Engineer: What is the target?

Analyst: An HxlR-type helix-turn-helix domain protein from Alphaproteobacteria. The site spans helices, strands and loops, mixing charged and hydrophobic side chains.

Engineer: The target sequence is: MEVSPALTDPTNPMHADCPGRDVFKLITGRWTLLILWSLKSGTLRFFQIRDQVEGVSERVLSSALKDLCRHGLISRHVEPSVPPKVSYSLTPCGAGLLDVMGQITGWIASELDTIEAAKRRYDES

The starting binder, a nanobody, is: QVQLVESGGGLVQAGGSLRLSCAASGFSIDFHISAWYRQAPGKEREWVAAIDGDDGDTKYADSVKGRFTISRDNAKNTVYLQMNSLKPEDTAVYYCYVDADGEYWGQGTQVTVSA

Analyst: Numbering is sequential along each chain, not by an antibody scheme. All structures and binding outcomes here are computed, and none is measured. Each mutant is compared with the template, the best design so far. The starting nanobody has no reliable placement on the target.

Engineer: What does H to W at position 32, in CDR1, do?

Analyst: It is predicted to weaken binding. Neither version docks reliably, so contacts cannot explain the loss. Histidine stays.

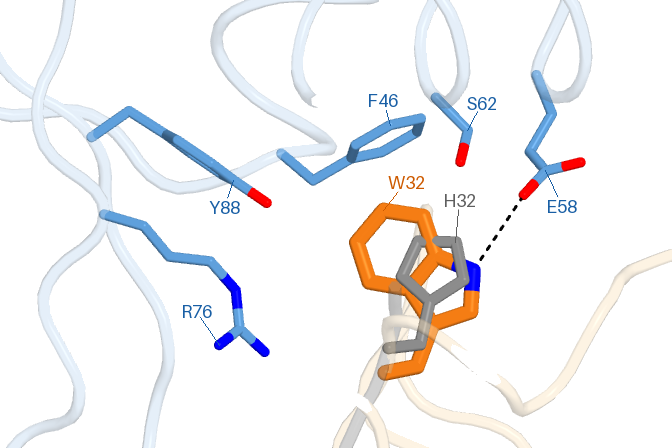
H to W at position 32 near target F46, E58, S62, R76 and Y88, with the old side chain gray, the new one orange and target residues blue. These views use one predicted model apiece and draw its polar contacts as dashes; the text follows the consensus of the predictions, so the two can differ.

Engineer: And D to T at position 54, in CDR2, with D to G at position 101, in CDR3?

Analyst: Predicted binding is essentially unchanged. Removing these negative charges leaves the placement uncertain, and neither mutation is kept.

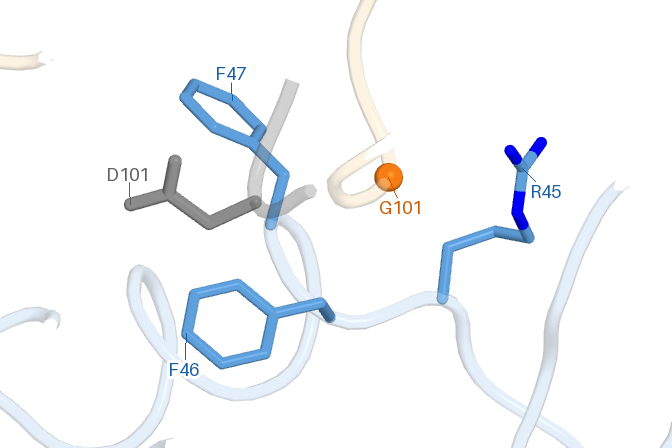
D to G at position 101 near target R45, F46 and F47, with the old binder overlaid on the new pose.

Engineer: What about G to A at position 26, in CDR1, with G to R at position 102, in CDR3?

Analyst: The pair is predicted to boost binding and becomes the template. A credible pose emerges, with binder A26 grazing target R59 and binder R102 making no consistent contact. Replacing glycines may stiffen the loops, but neither mutation can be credited alone.

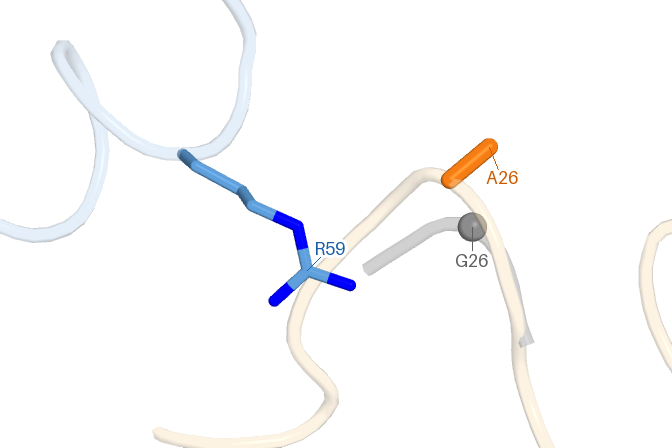
G to A at position 26 near target R59.

Engineer: How does A to D at position 100, in CDR3, fare?

Analyst: It is predicted to stabilize the complex and is carried forward. Alanine only brushes target F46 and E58, whereas aspartate lies against target R45 and F47 and forms a salt bridge with that arginine. The charge pairing plausibly helps, although binder D99 loses its own bridge to it. Binder R102 also settles against target F47, and binder H32 shifts its hydrogen bond from target E58 to S62.

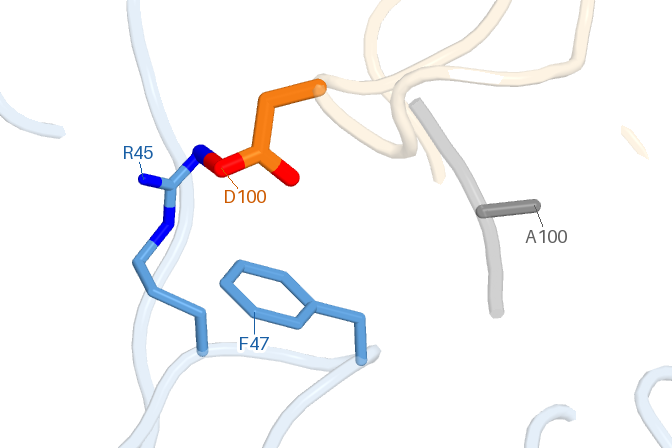
A to D at position 100 near target R45 and F47, with the old binder overlaid on the new pose.

Engineer: Suppose we take F to D at position 27, in CDR1?

Analyst: This mutant is predicted to bind much more weakly. The phenylalanine rests against target E58, and with aspartate the pose becomes unreliable. Losing the ring and placing an acid near another acid may both hurt.

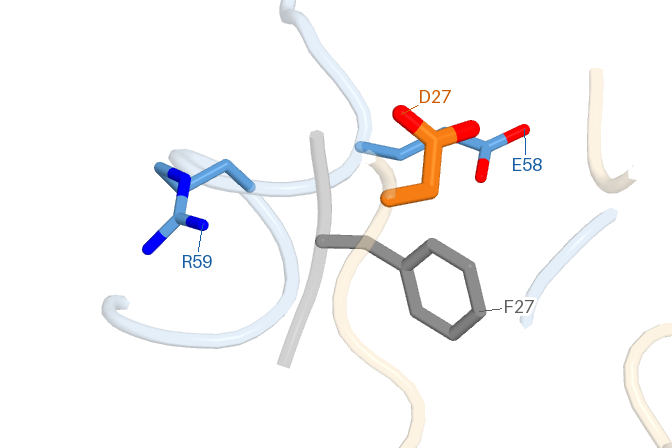
F to D at position 27 near target E58 and R59.

Engineer: D to N at position 54?

Analyst: It is predicted to leave binding about the same, so the template stands. A salt bridge to target R76 gives way to a glancing contact, suggesting that this charge is dispensable.

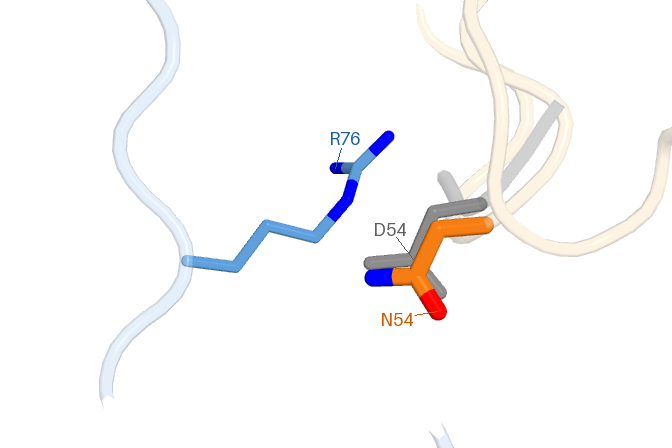
D to N at position 54 near target R76.

Engineer: And D to S at position 52, also in CDR2?

Analyst: That is predicted to destabilize the complex severely. Binder D52 also forms a salt bridge with target R76, and with short, neutral serine no dependable pose remains. This appears to be the more important of the arginine's acidic partners.

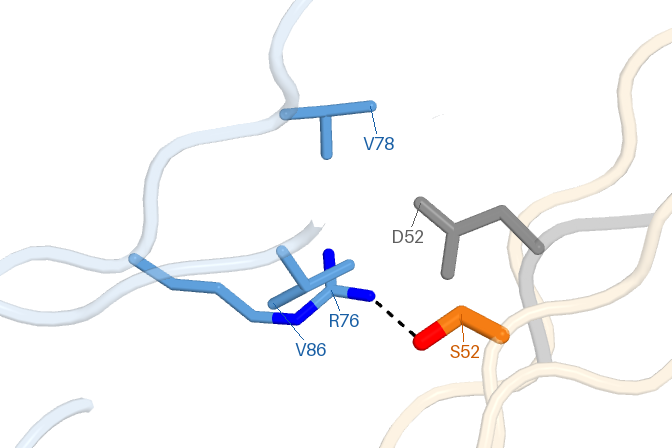
D to S at position 52 near target R76, V78 and V86.

Engineer: What about D to R at position 52?

Analyst: It is predicted to diminish binding sharply. The bridge to target R76 disappears along with any reliable placement. Arginine could repel R76, but since serine also fares badly, the missing carboxylate is the simpler explanation.

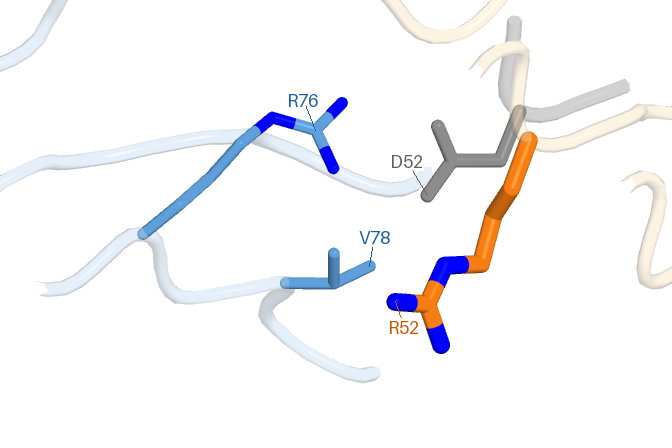
D to R at position 52 near target R76 and V78.

Engineer: How about D to P at position 30, in CDR1?

Analyst: The mutation is predicted to weaken binding greatly. Aspartate pairs with target K66, while the proline mutant has no settled pose. Proline both removes the charge and restricts the backbone, and either could be responsible.

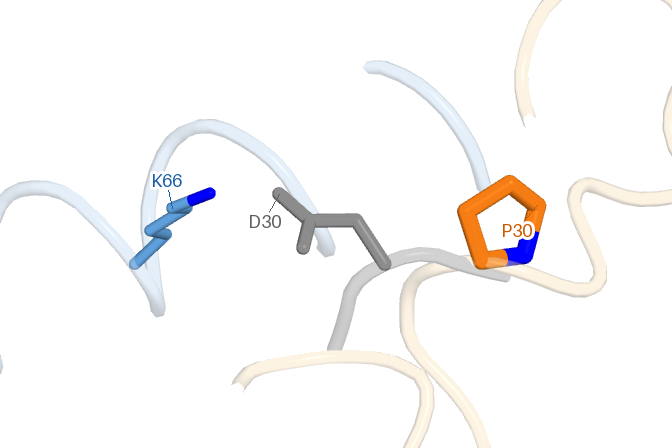
D to P at position 30 near target K66.

Engineer: What does D to G at position 101 do by itself?

Analyst: It is predicted to strengthen binding greatly, giving a new template. Aspartate skims target F47, and glycine only skims target R45 and F47, so the benefit looks indirect. Binder S28 gains a backbone hydrogen bond to target E58, binder H32 returns from target S62 to E58, and binder A35 meets target P83. Glycine may relax CDR3 or ease its crowding of negative charges. Its earlier pairing with T54 makes no difference in the starting sequence, so context seems to matter.

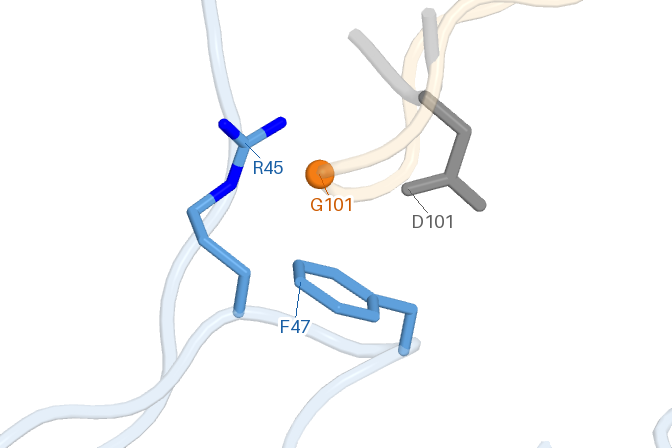
D to G at position 101 near target R45 and F47, with the old binder overlaid on the new pose.

Engineer: And D to R at position 99 with R to H at position 102, both in CDR3?

Analyst: Together they are predicted to destabilize the complex substantially. Binder D99 holds target R45 through a salt bridge and a backbone hydrogen bond, whereas arginine finds no lasting partner. At 102, histidine stays against target F47 but trades a salt bridge with target D51 for a hydrogen bond to target R50. Binder D100 also loses its backbone bond to target F46. The charge reversal is a likely contributor, but the mutations cannot be separated.

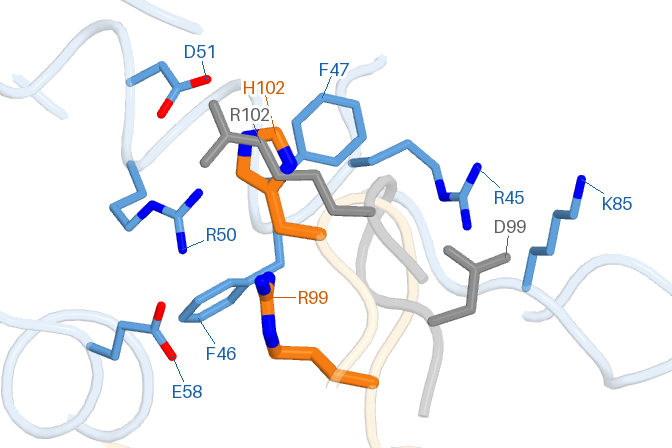
D to R at position 99 and R to H at position 102 near target R45, F46, F47, R50, D51, E58 and K85.

Engineer: D to E at position 99?

Analyst: Little change in binding is predicted. Glutamate keeps the salt bridge to target R45 without the backbone bond, suggesting that charge matters more than length here. The template keeps aspartate.

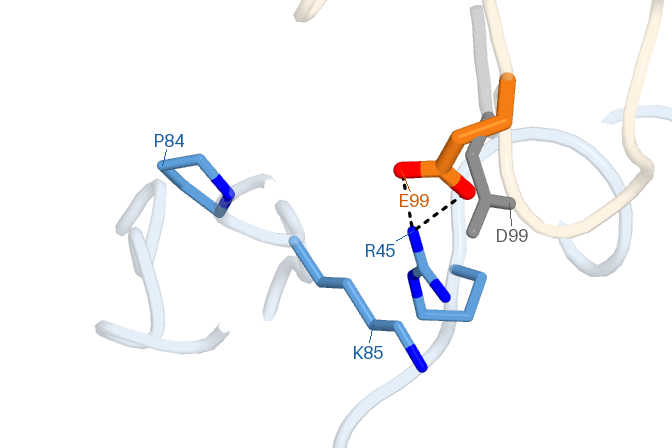
D to E at position 99 near target R45, P84 and K85.

Engineer: What happens with A to V at position 26?

Analyst: This mutant is predicted to bind about as tightly as the template. Alanine now grazes target E58, and valine adds only a faint touch on target R59, as suits a peripheral position. Alanine stays.

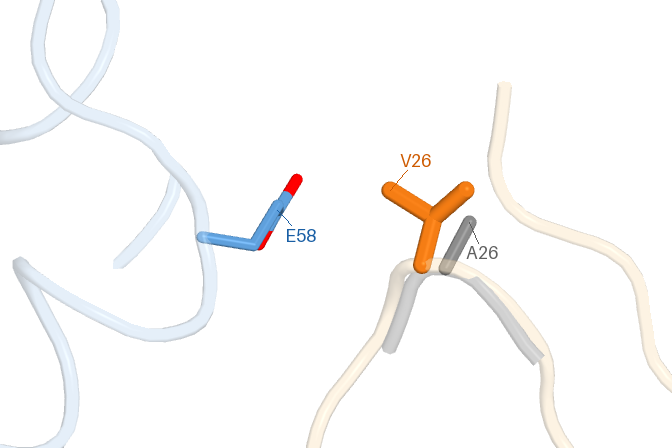
A to V at position 26 near target E58.

Engineer: And F to P at position 27?

Analyst: It is predicted to diminish binding. Proline still lies against target E58, but binder D99 loses its backbone hydrogen bond to target R45. With aspartate also doing poorly here, the aromatic ring may help support the loop's shape.

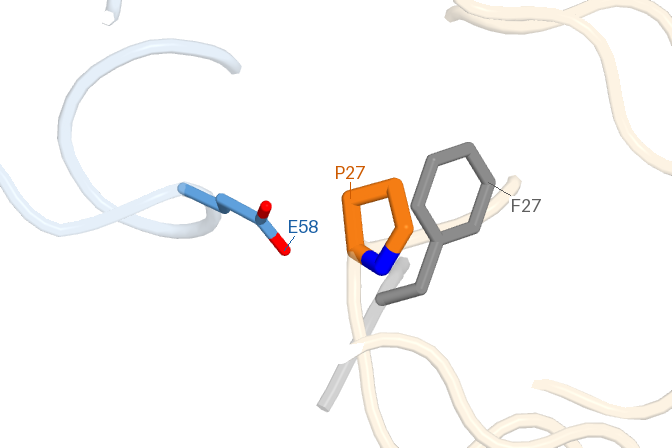
F to P at position 27 near target E58.

Engineer: How about S to T at position 28, in CDR1?

Analyst: The complex is predicted to be about equally stable. Threonine retains the hydroxyl and, like serine, hydrogen bonds to target E58 through both side chain and backbone. Serine stays.

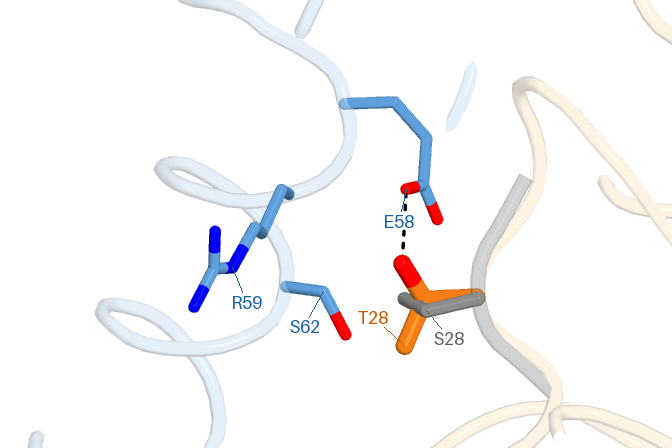
S to T at position 28 near target E58, R59 and S62.

Engineer: And S to L at position 28 with G to N at position 101?

Analyst: The combination is predicted to bind far more weakly. Leucine leans on target R59 and loses serine's hydrogen bonds to target E58, while asparagine gives up glycine's light contacts. Binder H32 also leaves target E58, and binder A35 leaves target P83. Losing either the hydroxyl or glycine's flexibility could be responsible.

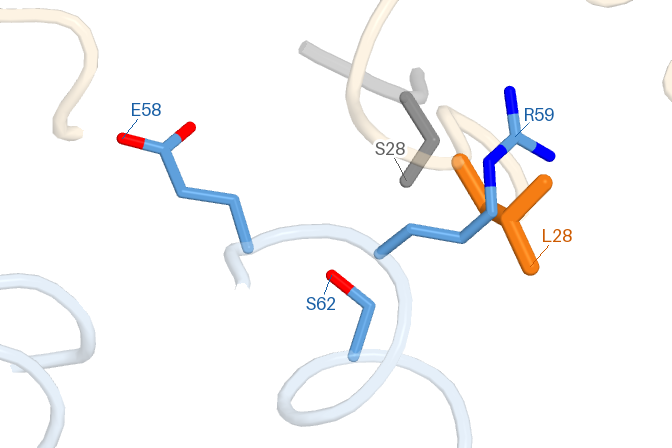
S to L at position 28 near target E58, R59 and S62.

Engineer: Which design comes out best?

Analyst: The template carrying A26, D100, G101 and R102. It has a confidently modelled interface and is predicted to bind much more tightly than the start. Its sequence is: QVQLVESGGGLVQAGGSLRLSCAASAFSIDFHISAWYRQAPGKEREWVAAIDGDDGDTKYADSVKGRFTISRDNAKNTVYLQMNSLKPEDTAVYYCYVDDGREYWGQGTQVTVSA

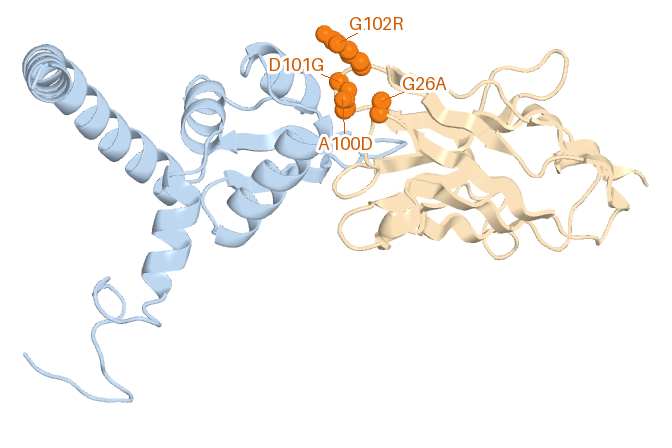
The final complex, with the target pale blue, the binder pale orange and side chains that differ from the start as orange spheres.

Engineer: So what does this target want from a binder?

Analyst: The predictions favor acids at binder positions 30, 52 and 99, facing target K66, R76 and R45. They favor a small hydroxyl residue at 28 and histidine at 32 for target E58, with phenylalanine at 27. In CDR3 they favor D100, whose backbone bonds to target F46 and F47, flexible G101, and R102 reaching target F47 and D51.

The modelled interface also has hydrophobic contacts that no mutant probes directly. Binder F31 nestles among target L65, K66, C69, R76 and Y88, while binder I33, A35, Y37, W47 and Y97 cover the target stretch from V82 to V86.

Positions 26 and 54 tolerate conservative changes. The predictions argue against losing the acid at 52, against proline at 27 or 30, and against aspartate at 27 or 101. Positive charge at 99 and leucine at 28 also look risky, though each appears only alongside another mutation.